Scientist: The target is the ACB domain of acyl-CoA-binding domain-containing protein 4 from rice (Oryza sativa subsp. japonica).
Target sequence: LDEEFSAASAFVAASAASGTSVPEQAQLQLYGLYKIATEGPCTAPQPSALKLKARAKWNAWHKLGAMPTEEAMQKYITVVDELFPNWSM
Starting nanobody sequence: QVQLQESGGGLVEAGGSLRLSCLGSGLIDSFNEVGWFRQAPGKEREFVASIIIKRRRTNYADSVKGRFTISRDNAKNTVYLQMSSLKPEDTAVYYCAGFLDVFTAVWGQGTQVTVSS

Predicted starting complex, target first:
């Protein structure tokens, strides 16, 4: 599980660097799941409503609540599988 | 922004050992995850090992489990890859990467590891 999560996160970062676009909804989903998997439940203060992008990212993380780490890793991998079916070779 | 620099690569005989270092110009704690990747000529870059900084979880590719160990030294602001029982198949350029978030990574320049038979 942890190995596949780390490989998936590396693939996503490499794809973004090469200019591959991902739908905004999927970007926010991956962001929230990644934050749970690497940092745990959201403890950061909610950003100003005027900071639209930061607020959307925070909401995506905060709404996942106390999701267990392993669940977040599995869901992250599932989303990556859907976005990039051949990412793992 | 933090920059990463690898060192410790070189030529080694099969069965030998090397330790790679990944030094950050700023605090490595700023990354969510730090990992090692490698790329052999004509092949795609592949995952080798990583550490999730805040959870202190380490991960390894199946091809290196039991032979490689990733670690960090906070006092030296460095992440290490200890490689043992090296095989010719481990020959590659090894890259260190730090992940600031899901879509943002910082990559080092790479260090060559050559394992002779």
């Amino acid at each position: 599980l942890d190995e596949e999560f780390s490989a998936a996160s590396a693939f996503v970062a490499a794809s973004a660097a090469s200019g591959t676009s991902v739908p905004e909804q999927a970007q926010l989903q991956l962001y929230g799941l990644y934050k749970i998997a690497t940092e745990g439940p959201c403890t950061a203060p909610q950003p100003s409503a005027l900071k639209l992008k930061a607020r959307a990212k925070w909401n995506a993380w905060h709404k996942l609540g106390a999701m267990p780490t392993e669940e977040a890793m599995q869901k992250y991998i599932t989303v990556v599988d859907e976005l990039f079916p051949n990412w793992s070779m | 922004q933090v920059q990463l620099q690898e060192s410790g690569g070189g030529l080694v005989e099969a069965g030998g050992s090397l330790r790679l270092s990944c030094l950050g110009s700023g605090l490595i704690d700023s990354f969510n995850e730090v990992g090692w990747f490698r790329q052999a000529p004509g092949k795609e870059r592949e995952f080798v090992a990583s550490i999730i900084i805040k959870r202190r979880r380490t991960n390894y590719a199946d091809s290196v489990k039991g032979r490689f160990t990733i670690s960090r030294d906070n006092a030296k602001n460095t992440v290490y890859l200890q490689m043992s029982s090296l095989k010719p198949e481990d020959t590659a350029v090894y890259y260190c990467a730090g992940f600031l978030d899901v879509f943002t990574a910082v990559w080092g320049q790479g260090t060559q590891v050559t394992v002779s038979s």
Residues are numbered sequentially along each chain. Every structure here is a prediction and every binding outcome is scored from the predicted interface, so nothing is measured. In the first trial, N59 in CDR2 becomes lysine, N59K. How does it fare against the starting design?

Colleague: It ranks lower in the predictions, so the starting design remains the working design. N59 packs on the target's D2 and S6 and hydrogen-bonds to S6. K59 has no dependable modelled position, so its own contacts can't be read. Lysine's positive charge might seem to suit a spot beside the acidic D2, but it is also longer than asparagine, and the likely problem is fitting that extra length.

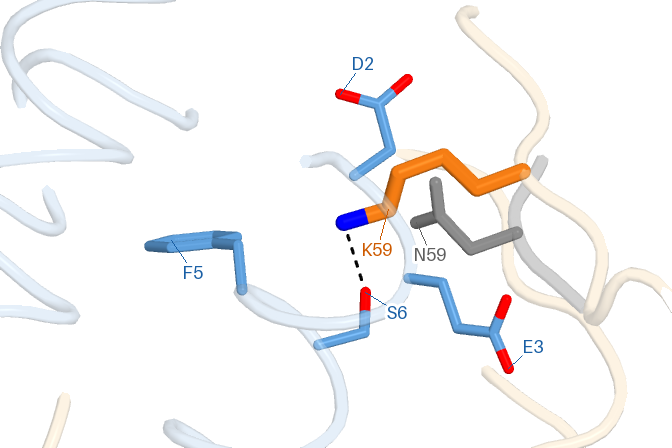
N59K, with the old side chain in gray, the new one in orange and the target's D2, E3, F5 and S6 in blue. Throughout, dashed lines are the polar contacts of just the one model drawn; only those that persist from model to model count as bonds in the text.

Scientist: The second trial moves to CDR3, with the replacement F99V. What does trimming that ring do?

Colleague: Predicted affinity decreases, and the starting design stays in place. F99 packs on two small target residues, A10 and A13. The model doesn't place V99 reliably. Valine is still hydrophobic but much smaller and has no ring, so it probably covers those alanines less well.

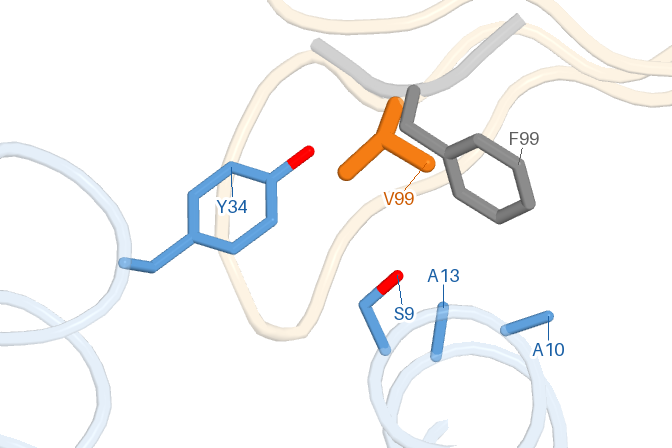
F99V beside the target's S9, A10, A13 and Y34.

Scientist: The third trial makes two CDR2 replacements together, S50R and I52P. What happens to the pair?

Colleague: The pair is computed to be unfavorable, and the working design doesn't change. Before, S50 hydrogen-bonds to the target's S6, while I52 packs on the target's T38. Neither new side chain is positioned with confidence. Arginine is far bulkier than serine and proline stiffens the backbone, so either could disturb the loop; this trial can't separate them.

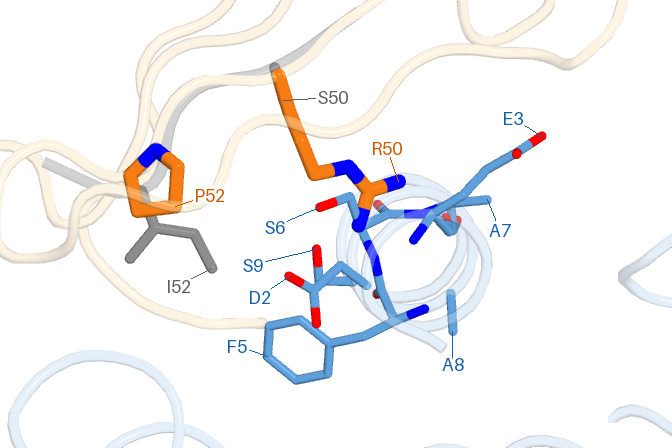
S50R and I52P laid onto the earlier design's pose, near the target's D2, E3, F5, S6, A7, A8 and S9.

Scientist: The fourth trial is another pair, R57K in CDR2 with V102M in CDR3. Does it hold up?

Colleague: No, there is a predicted loss, and the starting design is kept again. R57 forms salt bridges with the target's D2 and E70. V102 packs on the target's L30, Y31, Y34 and Y76. Both new residues lack a trustworthy placement. R57K keeps the positive charge and V102M keeps a hydrophobic side chain, so the broad chemistry survives and the shapes change. Which replacement costs more is unclear from the pair.

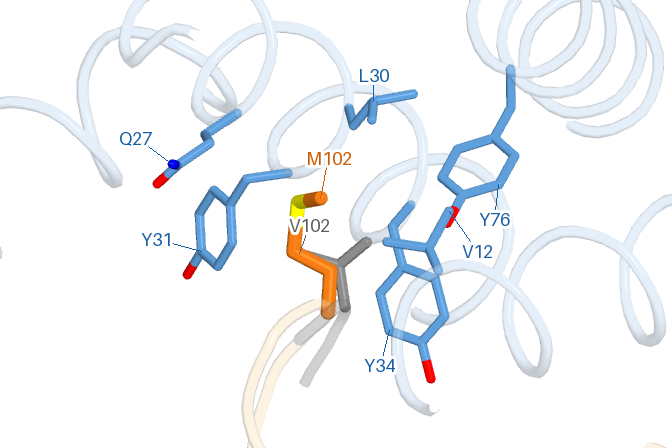
V102M among the target's V12, Q27, L30, Y31, Y34 and Y76.

Scientist: The fifth trial changes CDR1, where E33 becomes tryptophan, E33W. What does it do?

Colleague: Predicted affinity increases by a large margin, and the design with W33 becomes the working design. E33 hydrogen-bonds to the target's S6, S9 and Y34. W33 packs on those same three residues and keeps a hydrogen bond to S9. A plausible reason is that a broad aromatic surface covers this patch better than a small charged group. Around it, N32 gains hydrogen bonds to the target's Y34 and E39, and R57 begins to pack on the target's M73. N59 loses its hydrogen bond to S6, and V102 loses contact with Y76.

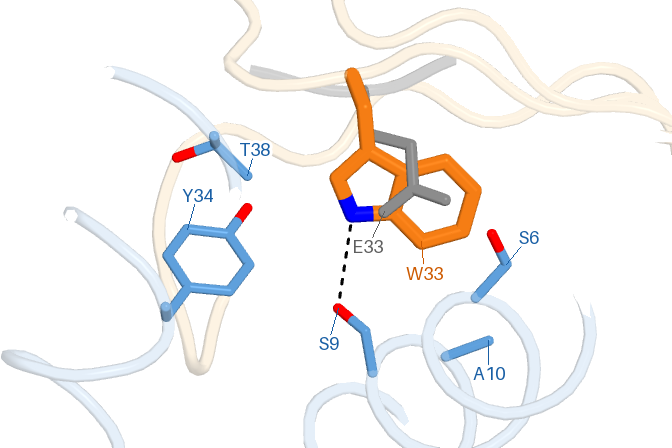
E33W with the target's S6, S9, A10, Y34 and T38.

Scientist: The sixth trial builds on that design and changes the neighboring CDR1 residue, N32T. Where does it land?

Colleague: It ranks about level with the working design in the predictions, so N32T isn't carried forward and N32 stays. N32 packs on the target's Y34 and T38 and hydrogen-bonds to Y34 and E39. T32 keeps all of that except the hydrogen bond to E39. Threonine is also small and polar, which may be why the swap is nearly neutral.

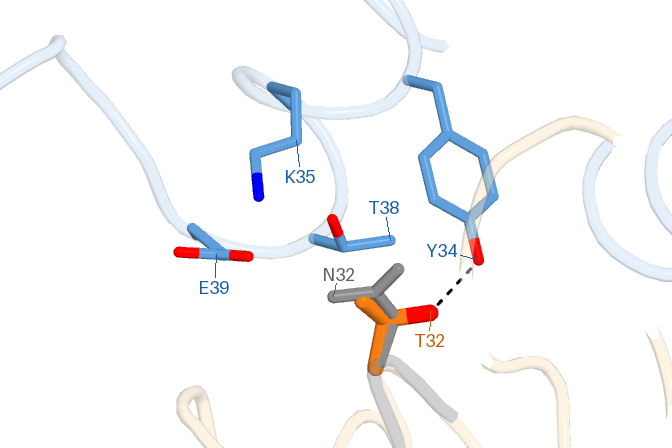
N32T facing the target's Y34, K35, T38 and E39.

Scientist: The seventh trial returns to position 99 in CDR3 with F99L, again with W33 and N32 present. How does leucine do?

Colleague: Predicted affinity is far lower, and the working design stands. F99 packs on the target's A10 and A13. L99 reaches S9, A13 and Y34 but loses A10. The binder's D101 gains a salt bridge with the target's K57, yet N32 loses its hydrogen bond to Y34, and W33 loses both its hydrogen bond to S9 and its packing there. Like valine, leucine lacks a ring, so an aromatic side chain seems to matter at this position.

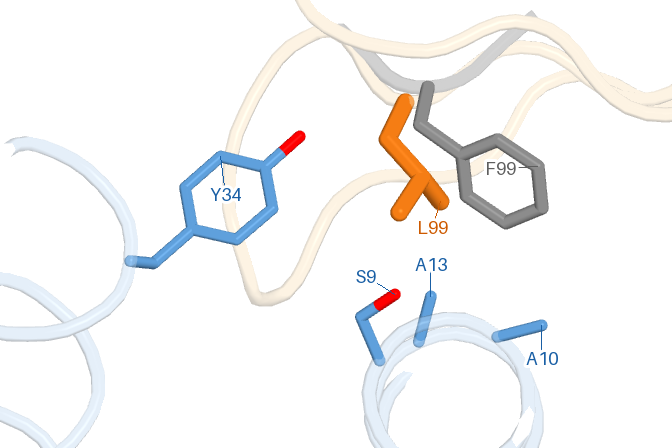
F99L near the target's S9, A10, A13 and Y34.

Scientist: The eighth trial combines N32T in CDR1 with F99Y in CDR3. What is the verdict?

Colleague: The pair is computed to be favorable, a plain improvement, and T32 and Y99 both enter the working design alongside W33. T32 again gives up the hydrogen bond to the target's E39 while holding on to Y34 and T38. Y99 packs on A10 and A13, just as F99 does. N32T alone is about neutral in this same background, so the comparison points to F99Y as the source of the gain, at least when T32 is present. The contacts don't fully explain it: D101 gains its salt bridge with the target's K57, but that also appears with the much poorer F99L. V102 also regains contact with Y76.

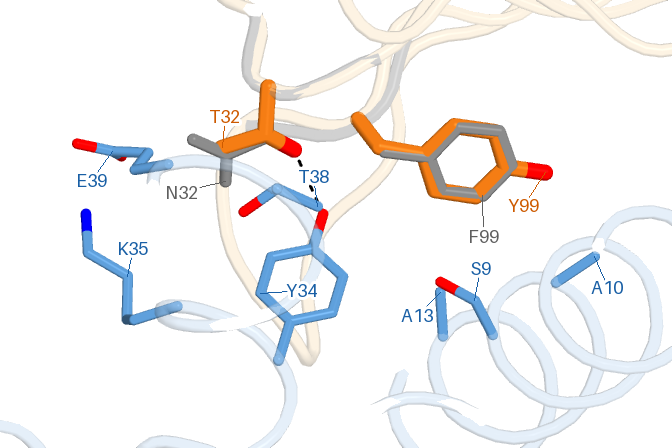
N32T and F99Y with the target's S9, A10, A13, Y34, K35, T38 and E39.

Scientist: The ninth trial tests another CDR3 aromatic, with the replacement F103L. What changes?

Colleague: There is a large predicted loss, so F103 stays. F103 packs on the target's V12, A16, Q27 and L30, a mostly hydrophobic patch. L103 can't be located with confidence. Leucine is hydrophobic too, so greasiness alone doesn't appear to be enough; the missing ring is the likelier cause.

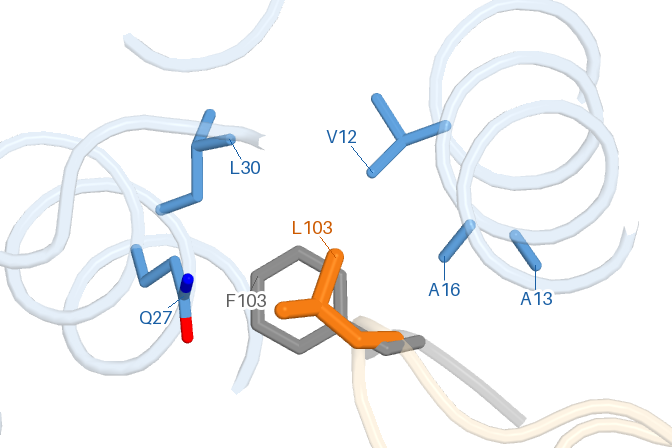
F103L by the target's V12, A13, A16, Q27 and L30.

Scientist: The tenth trial puts a small, partly polar residue at the same place, F103T. And that?

Colleague: It ranks far lower in the predictions, and the working design keeps F103. The contacts at stake are the same four, on V12, A16, Q27 and L30 of the target, and T103 has no clear modelled position. Threonine has neither the ring nor the bulk to cover that patch, which probably accounts for the drop.

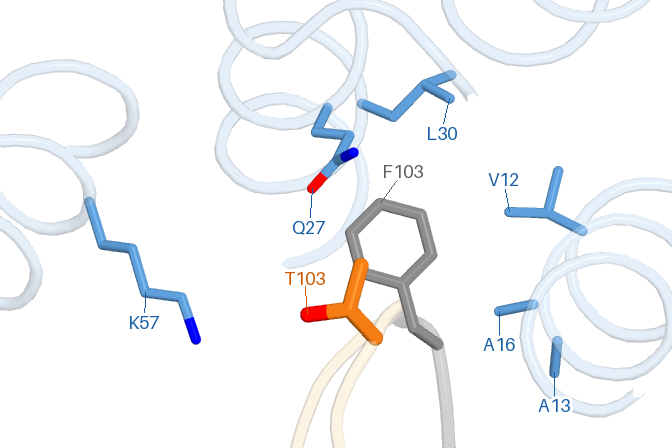
F103T with the target's V12, A13, A16, Q27, L30 and K57.

Scientist: The eleventh trial pairs F103Q with its CDR3 neighbor, T104M. Does the combination work?

Colleague: It is computed to be strongly unfavorable, and neither replacement is kept. F103 has the packing already described, whereas T104 makes only marginal contact with the target's A13. The model leaves both new side chains unresolved. Glutamine puts a polar group against a largely hydrophobic patch, a probable cost, although T104M's share can't be separated.

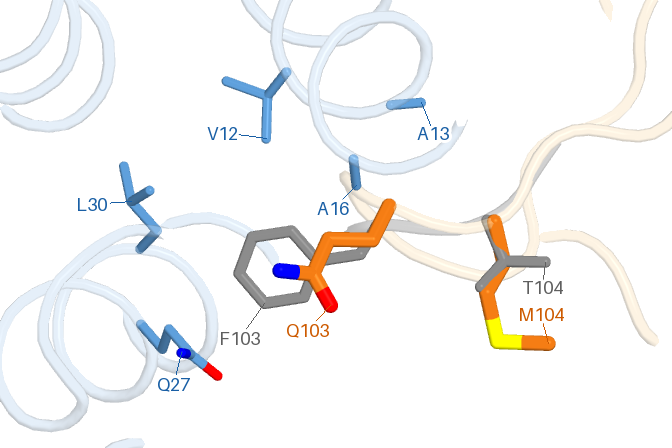
F103Q and T104M laid onto the earlier design's pose, near the target's V12, A13, A16, Q27 and L30.

Scientist: The twelfth trial pairs two CDR2 replacements, R55Y and N59H. What do the predictions say?

Colleague: Predicted affinity decreases sharply, so R55 and N59 remain. The side chain of R55 hydrogen-bonds to the target's backbone at I36 and A37 and to T69, and it packs on T38 and T69. N59 now packs on the target's D2 and E3. Neither Y55 nor H59 settles into a reliable position. Histidine, like lysine before it, is bulkier than asparagine, which may hurt at 59, but the pair leaves the blame undivided.

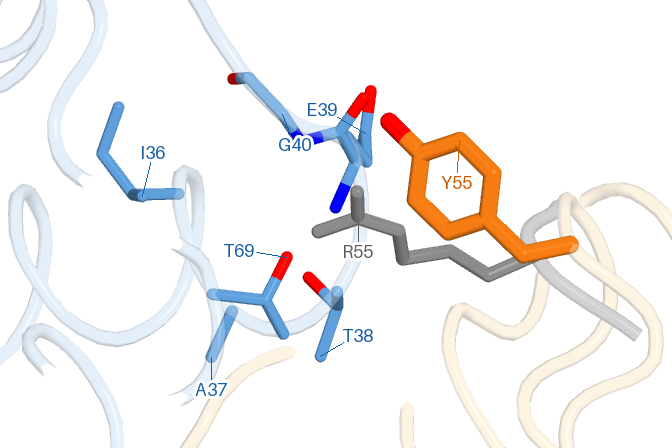
R55Y laid onto the earlier design's pose, near the target's I36, A37, T38, E39, G40 and T69.

Scientist: The thirteenth trial joins S50I in CDR2 to T104M in CDR3. What is the outcome?

Colleague: A large predicted loss; the working design is unchanged. S50 hydrogen-bonds to the target's S6, and T104 still only grazes A13. Neither replacement has a confident placement. Isoleucine can't make a side-chain hydrogen bond and is larger than serine, so it is a reasonable suspect, but T104M is present too.

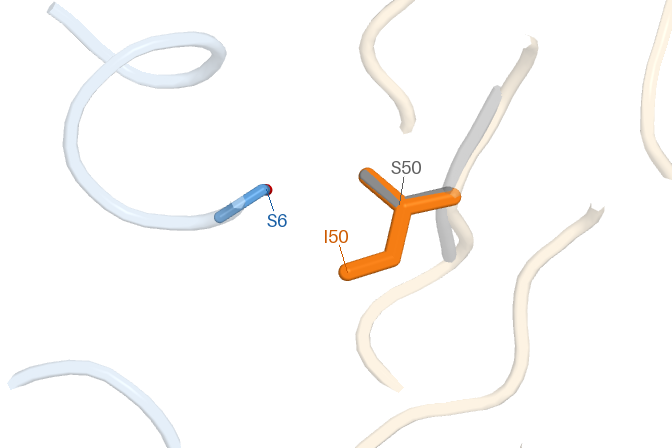
S50I laid onto the earlier design's pose, beside the target's S6.

Scientist: The fourteenth trial changes position 50 alone and keeps a hydroxyl group, S50T. Is that tolerated?

Colleague: Predicted affinity is far lower, and S50 stays. The contact in question is again the hydrogen bond to the target's S6, and T50 isn't modelled with confidence. Threonine has the same hydroxyl as serine plus one methyl group, so the added bulk is the likely trouble. That would also fit the poor results of the pairs containing arginine and isoleucine here.

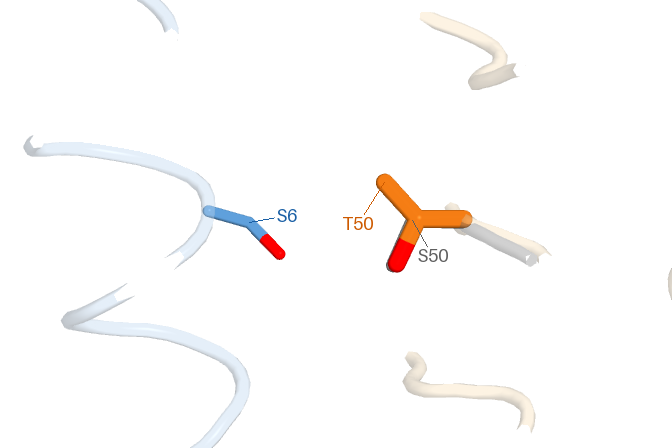
S50T laid onto the earlier design's pose, beside the target's S6.

Scientist: The fifteenth trial takes R57K by itself, without V102M. How does it compare?

Colleague: It ranks far lower in the predictions, so R57 is retained. R57 has salt bridges with the target's D2 and E70 and packs on D2 and M73. K57 on the binder has no dependable position. Since lysine carries the same charge, charge alone doesn't seem to satisfy this site; arginine's larger, flatter charged group may suit it better.

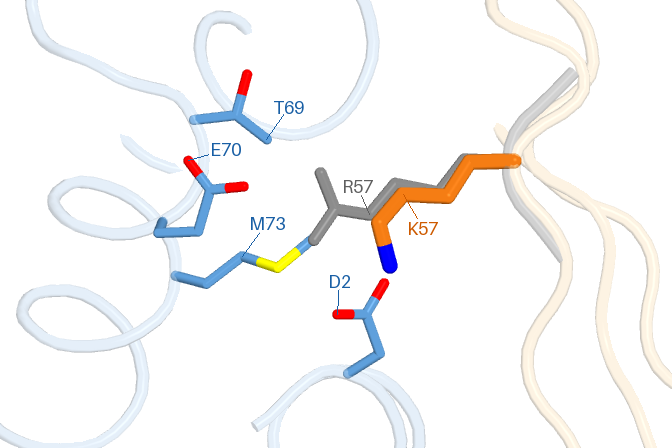
R57K laid onto the earlier design's pose, near the target's D2, T69, E70 and M73.

Scientist: The sixteenth trial removes a charge from CDR3 with D101T. What follows?

Colleague: The replacement is computed to be strongly unfavorable, and D101 stays. In the working design, D101 forms a salt bridge with the target's K57. The position of T101 is uncertain, but threonine is uncharged and can't form that salt bridge, which is the simplest explanation.

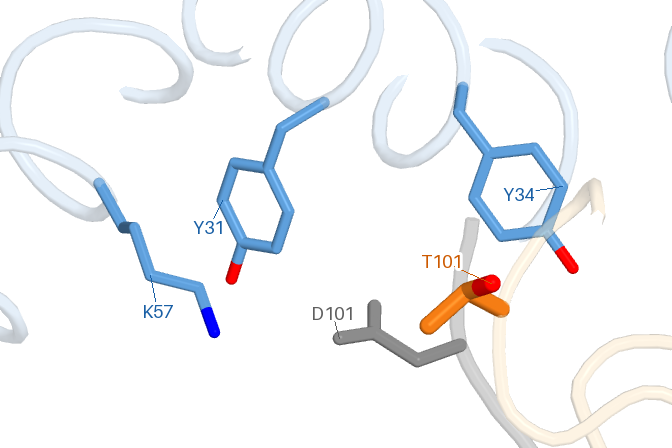
D101T laid onto the earlier design's pose, near the target's Y31, Y34 and K57.

Scientist: The seventeenth trial puts a large aromatic at position 59, N59W. Does it help as tryptophan does at 33?

Colleague: No, predicted affinity falls by a wide margin, and N59 is kept. N59 packs on the target's D2 and E3, while W59 has no pose to rely on. Tryptophan is much larger than asparagine and can't answer those acidic residues with a charge. Because the charged lysine also does worse, size looks like the common difficulty.

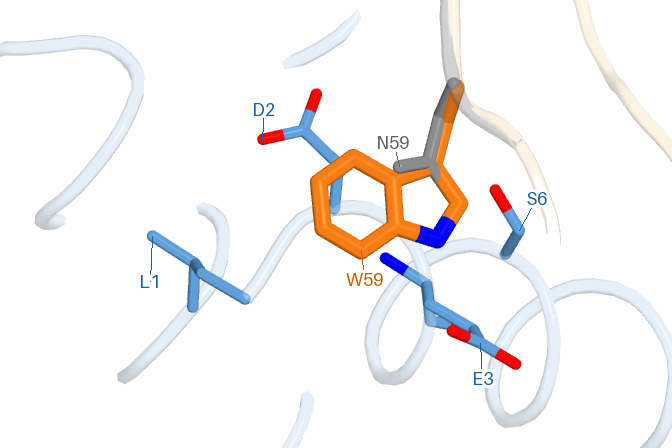
N59W laid onto the earlier design's pose, near the target's L1, D2, E3 and S6.

Scientist: The eighteenth trial makes a small hydrophobic change in CDR3, V102I. What does one extra carbon do?

Colleague: It brings a large predicted loss, and V102 remains. V102 packs on the target's L30, Y31, Y34 and Y76. I102 isn't confidently placed. Isoleucine is just as hydrophobic in character, so its slightly larger size is the probable obstacle, in keeping with the loss for the pair that includes V102M.

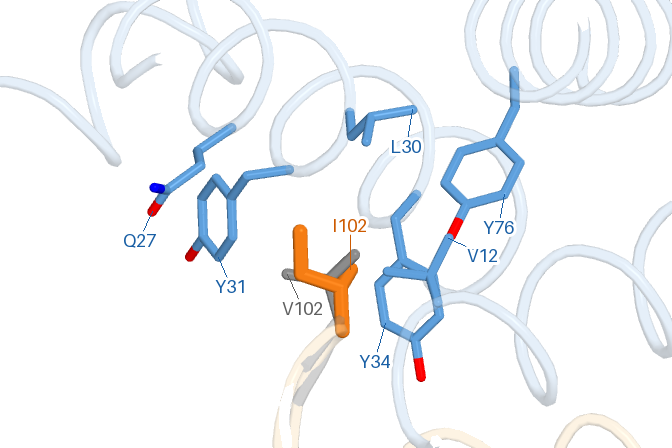
V102I among the target's V12, Q27, L30, Y31, Y34 and Y76.

Scientist: The nineteenth trial revisits position 55 in CDR2 with a single replacement, R55L. How does it rank?

Colleague: It ranks higher in the predictions, a plain gain, and L55 joins the working design. R55 hydrogen-bonds to the target's backbone at I36 and A37 and to T69, and packs on T38 and T69. L55 loses all those hydrogen bonds and the contact with T69, keeps T38 and adds packing on E39. On contacts alone this looks like a loss, so they don't explain the gain.

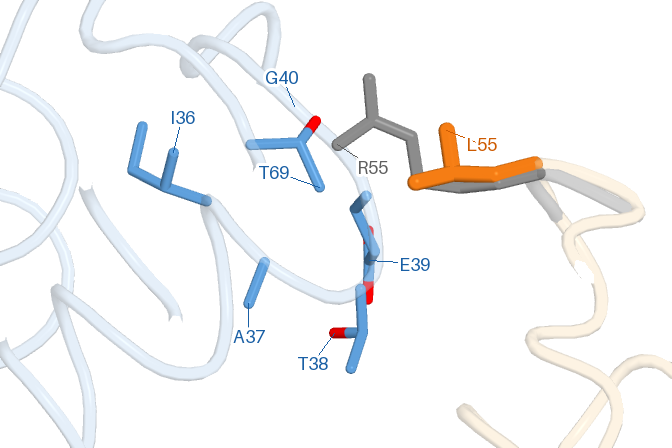
R55L with the target's I36, A37, T38, E39, G40 and T69.

Scientist: Which design stands best overall, then, and what is its sequence?

Colleague: The best is the one carrying N32T, E33W, R55L and F99Y, with a predicted affinity far higher than the start's.
Final nanobody sequence: QVQLQESGGGLVEAGGSLRLSCLGSGLIDSFTWVGWFRQAPGKEREFVASIIIKLRRTNYADSVKGRFTISRDNAKNTVYLQMSSLKPEDTAVYYCAGYLDVFTAVWGQGTQVTVSS

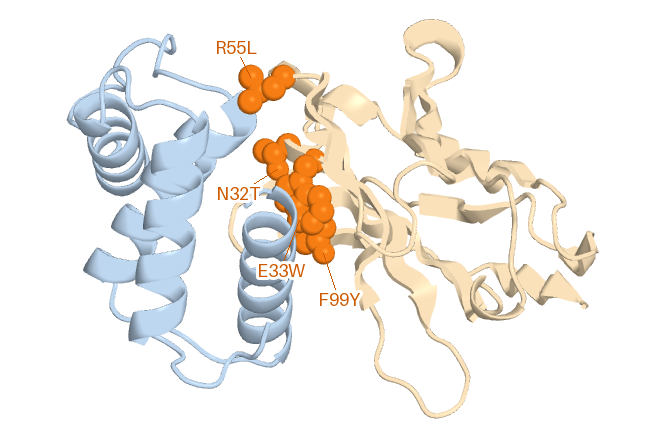
The whole final complex, target in pale blue and binder in pale orange, with the side chains that differ from the start as orange spheres.

Scientist: What does this target want from a binder?

Colleague: The predictions favor aromatic side chains at three binder positions. W33 covers the target's S6, S9 and Y34; Y99 sits on A10 and A13; F103 fills the patch of V12, A16, Q27 and L30. Swapping the ring for an aliphatic side chain at 99 or 103 is predicted to cost affinity, as is threonine at 103.

Scientist: And where is there little room?

Colleague: At 50, 59 and 102. Serine is favored at 50, beside the target's S6, where even threonine does much worse. Asparagine is favored at 59 over lysine and tryptophan, and valine at 102 over isoleucine. The advice there is to avoid added bulk, even when its chemistry looks suitable.

Scientist: What about charge?

Colleague: The predictions favor arginine at 57, facing the target's D2 and E70, with lysine a poor substitute, and an acid at 101, facing the target's K57. Position 55 is different: leucine beats arginine despite making fewer polar contacts, so counting hydrogen bonds can mislead. Tyrosine at 55 remains unjudged, because it came only with N59H. The same caution covers I52P and T104M, each tried only in company. Position 32 accepts asparagine or threonine about equally, at least with W33 and F99 in place.